# Fitting a minibinder to a FAS1-like dehydratase domain

A tyrosine, with its broad aromatic ring, marks the strand at one side of this binding site, and helices and loops make up much of the rest. The target is a FAS1-like dehydratase domain-containing protein from Nocardiaceae, and the binder is a 74-residue minibinder. Nothing here was measured: all structures and outcomes were computed.

Target sequence: MMIVEGANVTPESPYEVTQAGIDEVVAVIGGPPATSGEAPPTFVNVVLGPAIKAFLDSGDTHFAGVVHTAESTTYTRFLRAGDVVNTSVTVTSVRARPSVTQFEILSLVTDLDGQEIVRVNSSLICETEATE

Starting binder: MIRLSRIDEDGDEVVVTLDGTTIDIEFLFNDGIGIPLPLNPDLEENPTPEEIKRARRLFRNANELAEEARKLAQ

This is the structural model for those sequences.
Amino acid sequence: MMIVEGANVTPESPYEVTQAGIDEVVAVIGGPPATSGEAPPTFVNVVLGPAIKAFLDSGDTHFAGVVHTAESTTYTRFLRAGDVVNTSVTVTSVRARPSVTQFEILSLVTDLDGQEIVRVNSSLICETEATE
Amino acid sequence: MIRLSRIDEDGDEVVVTLDGTTIDIEFLFNDGIGIPLPLNPDLEENPTPEEIKRARRLFRNANELAEEARKLAQ
């Protein structure tokens, strides 16, 4: 079964943003001190990780690698320690090629009342693993 | 509406737009080959030191431009 346009993945478990999680990202990337409780702009990729992994695993094709080629993120506010959020990924476009599949996806981070916090439009190139 | 941009030494561009209370951050990768998801260890193997440096520049630029935009809106 191939991943198709319109496919949606919505993990049931919310994600809790913690100061420890923010500190781990800052330690890897470098950046301002984490004492403000505010996450760096790209922390949203960590929050969306489980949903994006579930999306990639939802089809029969095993991808050997995943690369962002473009990303546009819209914040109503930045994420902060203490936020508890839901996530979803919707496939808006699929282009299959001999050794790669190109996806356009829309990822949402919402509060528990369903209000949008972050919207991410991403272009992905996924390499198909050669199997025997 | 406030729109700020910066192109770093890798040729990658960050564009930050503040419109009312909404902040939009766009990353435009120079060669069309983006950053492997080093910020999401669940999706790929460990990033190289070079990929980490590239991601760090983009993140720093995004933070700096977002802060600058907030100051200009005051």

At the start, the binder's third strand paired with target E71, T73 and Y75 through backbone hydrogen bonds. Its helix lay against target I29, P41 and T42, and its loop residues reached target H68 and K53. Each step mutated the parent, meaning the best design up to that point.

## Step 1: positions 25 and 56

After I to V at position 25 and R to F at position 56, the binder was predicted to hold the target more loosely than the parent did. On the binder's strand, the shorter V25 kept its backbone bond to target T73 and its packing on Y75, but lost P41. In the helix, F56 added target V28 to the existing I29 contact. Neither mutation could be blamed separately, and both were dropped.

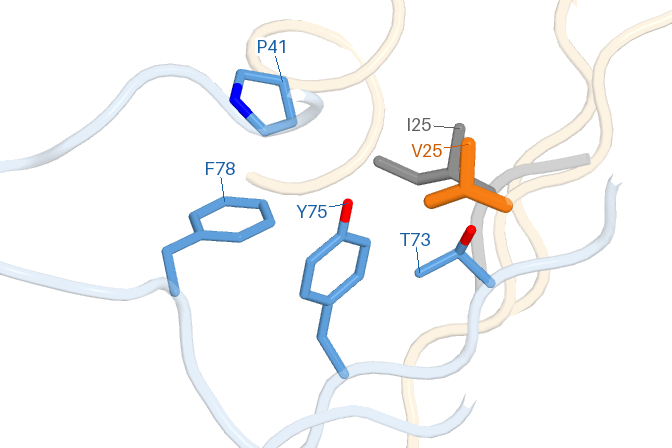
Binder I to V at position 25 near target P41, T73, Y75 and F78, with the old side chain gray, the new one orange and target residues blue. Dashes in these pictures mark polar contacts in a single prediction; the discussion ignores those that don't recur across predictions.

## Step 2: positions 24 and 63

Our model suggested that D to E at position 24 and N to D at position 63 enhanced recognition of the target. The binder's strand residue 24 switched its hydrogen bond from target T74 to S72. In the helix, N63 had only packed on target P41, whereas D63 also reached P32, P40 and T42, hydrogen bonding to T42's side chain and backbone. Aspartate often caps the free NH groups at the start of a helix, a plausible role here. Both mutations were carried forward.

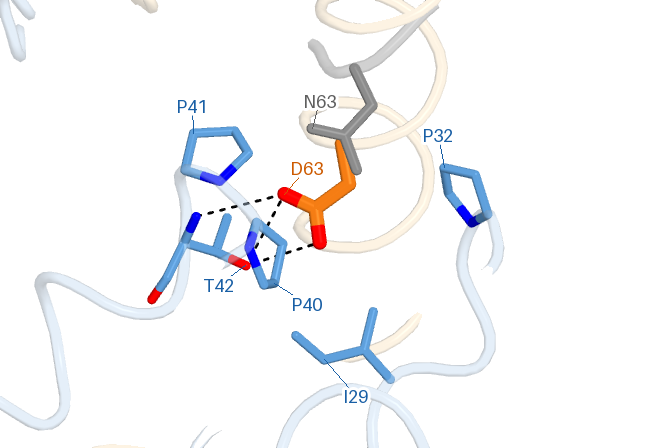
Binder N to D at position 63, with target P32, P40, P41 and T42.

## Step 3: positions 25, 39 and 62

With I to L at position 25, L to F at position 39 and A to Q at position 62, the predicted interface was far worse than the parent's. Binder L25 kept isoleucine's contacts, while F39 in the loop retained target V28 but lost I29. In the helix, Q62 packed on target P41 and hydrogen bonded to T42, which alanine had only grazed. Binder D63 stopped packing on T42, so glutamine may have crowded its neighbour. The parent stayed.

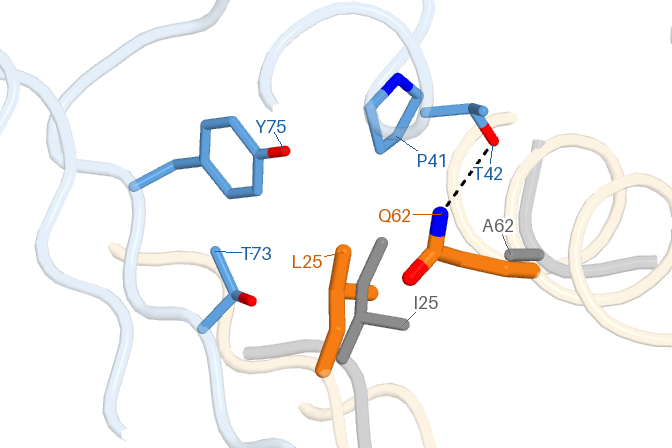
Binder I to L at position 25 and A to Q at position 62, with target P41, T42, T73 and Y75.

## Step 4: positions 26 and 70

Due to E to H at position 26 and R to T at position 70, the modelled interaction was severely undermined. Binder H26 packed on target S72, which glutamate had only brushed, but binder E24 lost its hydrogen bond there. In the helix, short, neutral T70 gave up arginine's salt bridge to target E38 and its packing on F78, a likely cost. Neither mutation was kept.

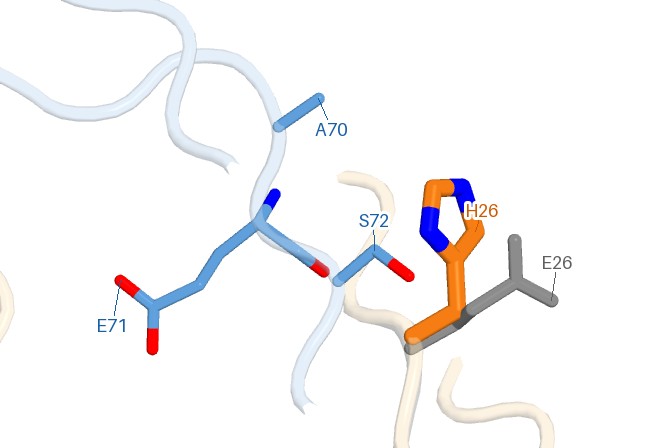
Binder E to H at position 26, with target A70, E71 and S72.

## Step 5: positions 43, 62 and 63

After L to F at position 43, A to N at position 62 and D to P at position 63, the binder was predicted to hold on far more loosely than the parent. It could not be placed reliably, so its contacts were unknown. In the parent, L43 had packed on target I52, and D63 had bonded to T42. Proline cannot make those side-chain bonds and tends to disrupt helices, making it a suspect. The set was discarded.

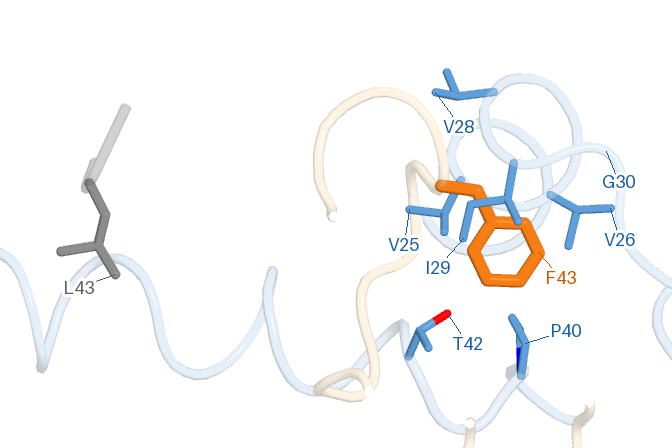
Binder L to F at position 43, with the variant laid onto the parent's pose and target V25, V28, I29 and T42 drawn.

## Step 6: positions 60, 64 and 70

Our model suggested that R to Y at position 60, E to D at position 64 and R to L at position 70 greatly hindered recognition. Along the binder's helix, Y60 lost arginine's hydrogen bond to the target I29 backbone and its packing on G30, while D64 no longer reached P32. Binder L70 still packed on target F78 but could not pair with E38, hinting that grease alone was insufficient there. The parent remained.

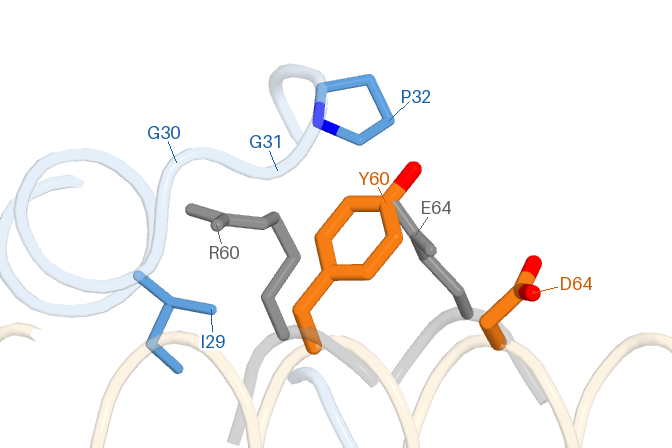
Binder R to Y at position 60 and E to D at position 64, with target I29, G30, G31 and P32.

## Step 7: positions 59 and 64

For F to Y at position 59 and E to P at position 64, the computed interface was much poorer than the parent's. Binder Y59 kept packing on target I29 and T42 and added a hydrogen bond to N45. Binder P64 lost target P32, and the loop's L39 left target V28 and I29. A proline within the helix may have outweighed the new bond, though the tyrosine was not tested alone. Both were dropped.

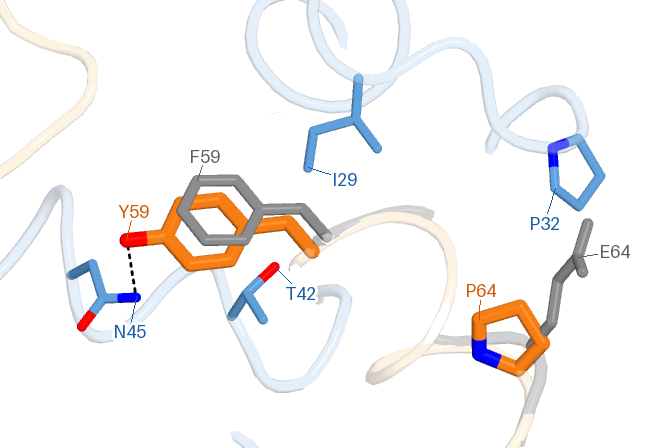
Binder F to Y at position 59 and E to P at position 64, with target I29, P32, T42 and N45.

## Step 8: positions 23 and 26

Due to I to T at position 23 and E to K at position 26, the predicted interaction was reinforced. Binder T23, branched like isoleucine and well suited to a strand, kept the backbone bond to target Y75 and the packing on Y75 and F78. Binder K26 settled against target S72. Removing a negative charge near target E71 may have helped, but the contacts explained little. This became the parent.

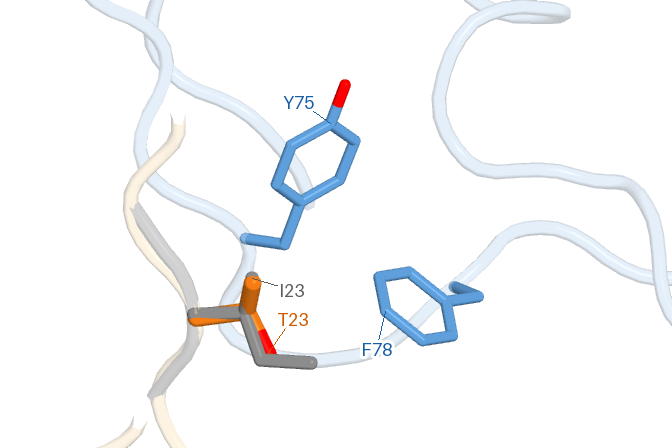
Binder I to T at position 23, with target Y75 and F78.

## Step 9: positions 39, 63 and 67

After L to F at position 39, D to E at position 63 and E to F at position 67, the modelled binder held on more loosely than the parent. Binder F39 packed on target V28, and F67 lost a faint contact with P32. Binder E63 had the same charge as aspartate but lost the hydrogen bonds to target T42, suggesting that length mattered. The loop's backbone bonds from binder G34 and I35 to target H68 also vanished. Nothing was kept.

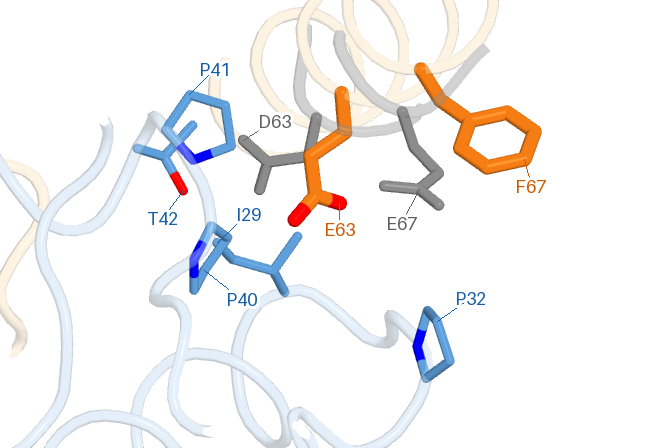
Binder D to E at position 63 and E to F at position 67, with target P32, P40, P41 and T42.

## Step 10: positions 27, 34 and 56

Our model suggested that F to M at position 27, G to P at position 34 and R to F at position 56 scarcely affected recognition. Binder M27 stopped packing on target E71 but kept the backbone bond, which needs no particular side chain. Binder P34 traded a backbone bond with target H68 for packing on V67, and F56 added target I29 to V28. Gains and losses may have cancelled, and the parent stayed.

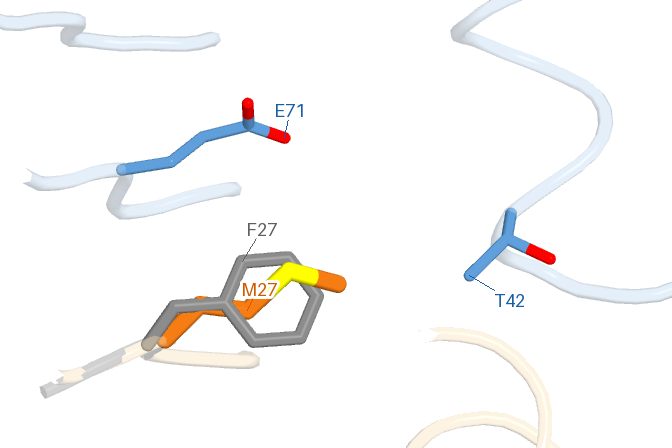
Binder F to M at position 27, with target T42 and E71.

## Step 11: positions 26, 64 and 66

With K to R at position 26, E to I at position 64 and A to N at position 66, the predicted interface fell far below the parent's. Binder R26 packed on target S72 as lysine had, and N66 pressed on P41 and F78, which alanine had hardly met. Binder I64 lost target P32, while R60 lost G30 and G31, and D63 lost P40. The helix may have seated less well, and the set was dropped.

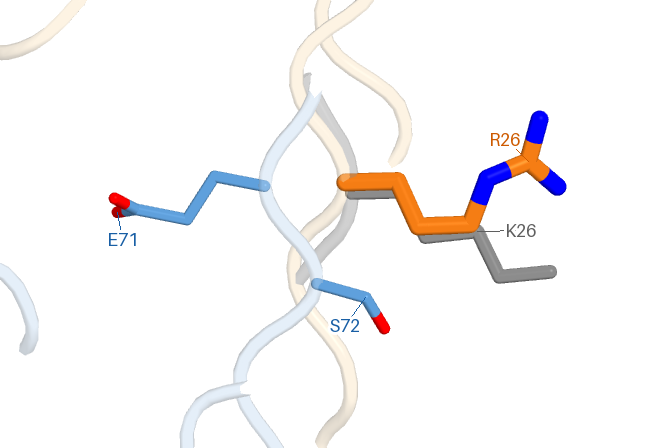
Binder K to R at position 26, with target E71 and S72.

## Step 12: positions 24, 37 and 43

Under E to S at position 24, L to I at position 37 and L to Y at position 43, the computed interaction was essentially undisturbed. Binder S24 lost the hydrogen bond to target S72, I37 lost its packing on H68, and Y43 lay on K53 as leucine had. The lost contacts seemed dispensable in this combination. The parent was retained.

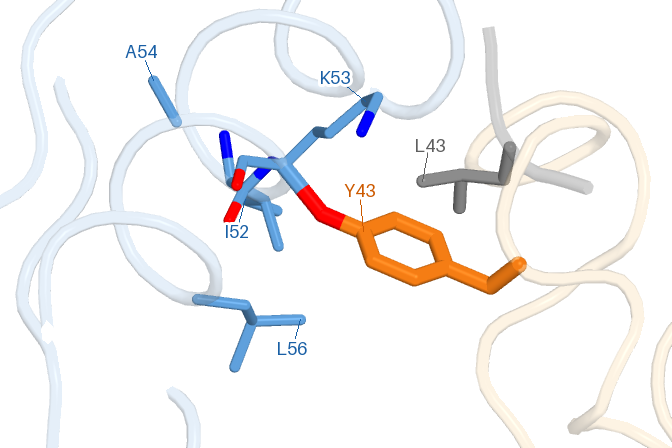
Binder L to Y at position 43, with target I52, K53, A54 and L56.

## Step 13: positions 33 and 39

After I to T at position 33 and L to Y at position 39, the binder was predicted to hold on about as tightly as the parent. Both loop positions had been marginal: binder T33 lost a slight touch on target H68, and Y39 brushed N45 instead of V28, I29 and V46. Binder G34 also lost its bond to target H68, with no evident cost. Neither mutation was kept.

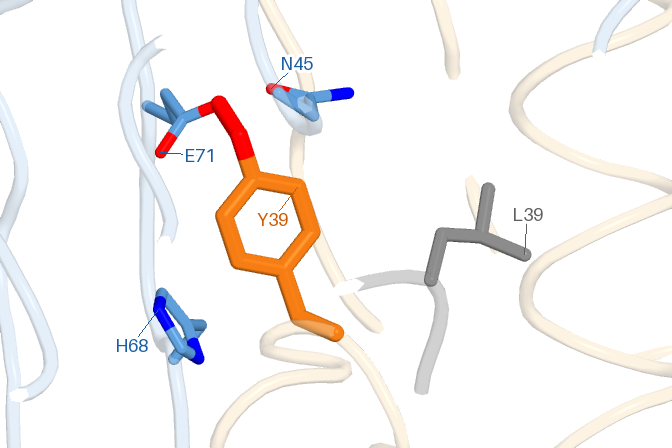
Binder L to Y at position 39, with the old binder laid onto the new pose and target N45, H68 and E71 drawn.

## Step 14: positions 26 and 29

Our model suggested that K to E at position 26 and F to Y at position 29 left recognition about the same. Binder E26 drew back from target S72, while Y29 added H68 to the ring's packing on T69 and A70. Restoring glutamate without an apparent penalty weakened the charge argument from step 8. The parent stayed.

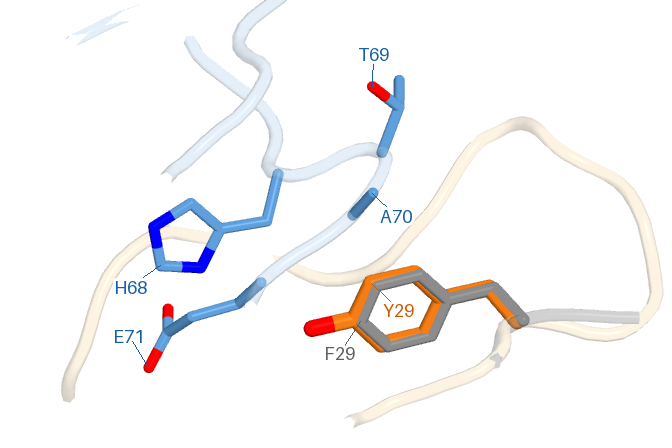
Binder F to Y at position 29, with target H68, T69, A70 and E71.

## Step 15: positions 23, 40 and 67

For T to I at position 23, N to V at position 40 and E to D at position 67, the predicted interface roughly equalled the parent's. Binder I23 matched threonine's contacts with target Y75 and F78, so either branched residue seemed to fit. Binder V40 lost faint contacts around target G49, and D67 packed more closely on P32. None was carried forward.

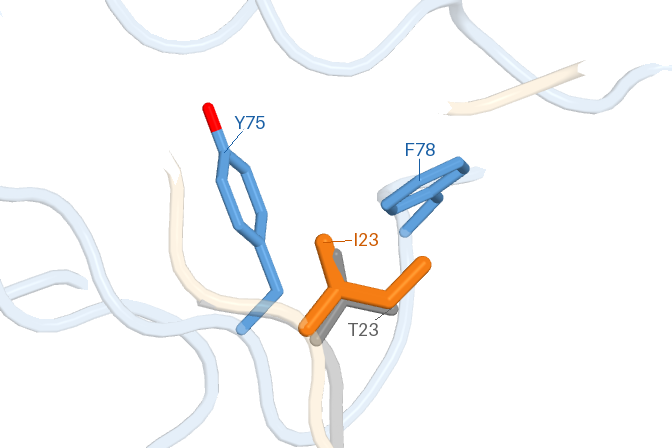
Binder T to I at position 23, with target Y75 and F78.

## Step 16: positions 25 and 37

Due to I to P at position 25 and L to M at position 37, the modelled interaction was badly undermined. Binder P25 lost the backbone bond to target T73 and the packing on P41 and Y75, while M37 left H68. Nearby, binder T23 lost its bond to target Y75, and E24 its bond to S72. Proline has no backbone NH and probably disrupted the strand pairing. Both were discarded.

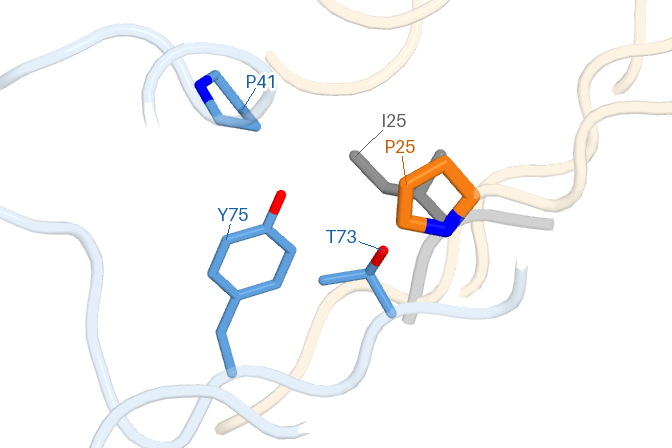
Binder I to P at position 25, with target P41, T73 and Y75.

## Step 17: positions 25, 31 and 59

After I to V at position 25, D to E at position 31 and F to W at position 59, the binder was predicted to hold on more tightly than the parent. Binder V25 again lost target P41, and position 31 stayed without a steady contact. Binder W59 kept target I29, T42 and N45 and added the target's V25 and V46. Binder F29 gained a backbone bond to target T69, while G34 and I35 lost theirs to H68. Since valine had featured in the loss at step 1, the larger ring covering more nonpolar surface was the likeliest cause. All three were carried forward.

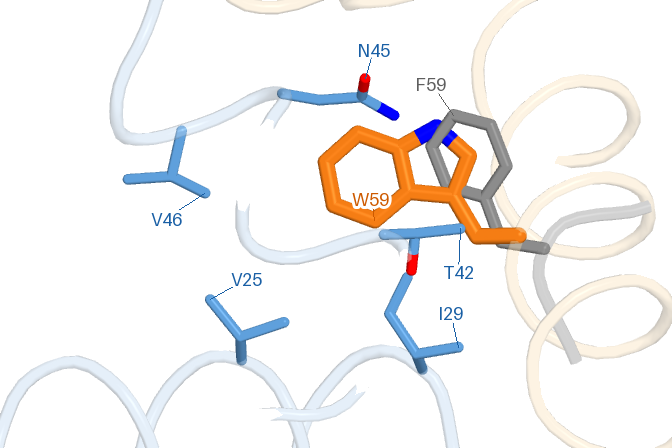
Binder F to W at position 59, with target V25, I29, T42, N45 and V46.

## Step 18: positions 26 and 59

Our model suggested that K to R at position 26 and W to T at position 59 greatly hindered recognition. Binder R26 still packed on target S72, but T59 retained only I29 and T42, losing the target's V25, N45 and V46. Threonine probably left that patch underfilled, although R26 had also appeared in the loss at step 11. The parent stayed.

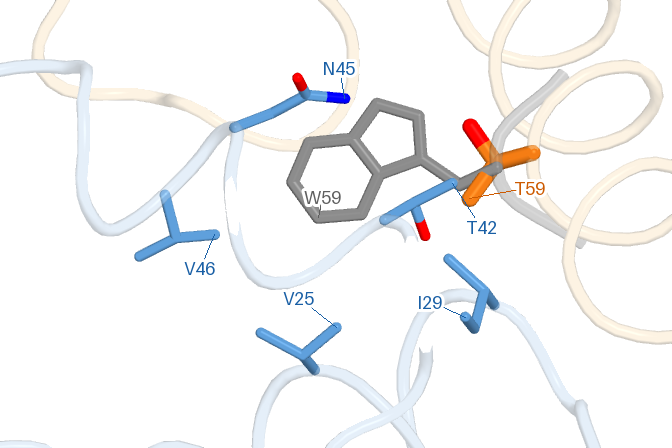
Binder W to T at position 59, with target V25, I29, T42, N45 and V46.

## The final design

The best design came from step 17 and also carried the mutations of steps 2 and 8. It was predicted to bind far better than the start, with a confidently modelled interface.

Final binder: MIRLSRIDEDGDEVVVTLDGTTTEVKFLFNEGIGIPLPLNPDLEENPTPEEIKRARRLWRNADELAEEARKLAQ

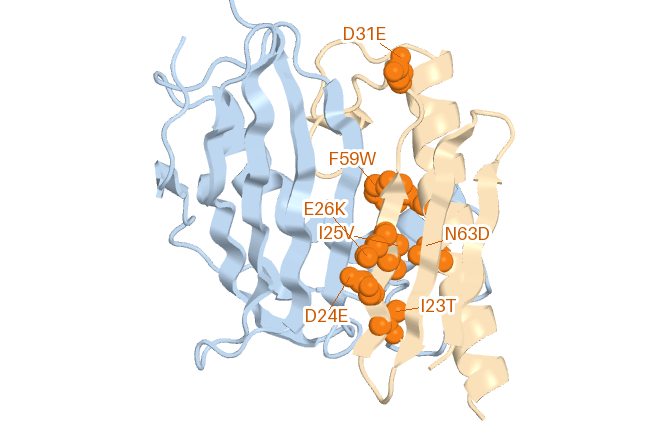
The whole final complex, with the target pale blue, the binder pale orange and side chains that differ from the start as orange spheres.

## What this target wants

The predictions favored an unbroken backbone pairing of binder positions 23, 25 and 27 with target Y75, T73 and E71, extended by F29 to target T69. Branched side chains suited the strand: threonine or isoleucine at 23, and isoleucine or, alongside W59, valine at 25.

On the binder's helix, they favored a large aromatic at 59, best seen with tryptophan against target V25, I29 and V46. They also favored a short aspartate at 63 to bond with target T42, and arginine at 70 to pair with target E38. Every variant that replaced binder R60, A62, E64 or A66 fared far worse, so these are best kept. The binder's loop was more tolerant, though phenylalanine at 39 appeared only in losses.

The predictions argued against proline in the paired strand or the helix, a small residue at 59, a longer acid at 63 and an uncharged residue at 70. Because mutations always came in groups, each preference remains an inference.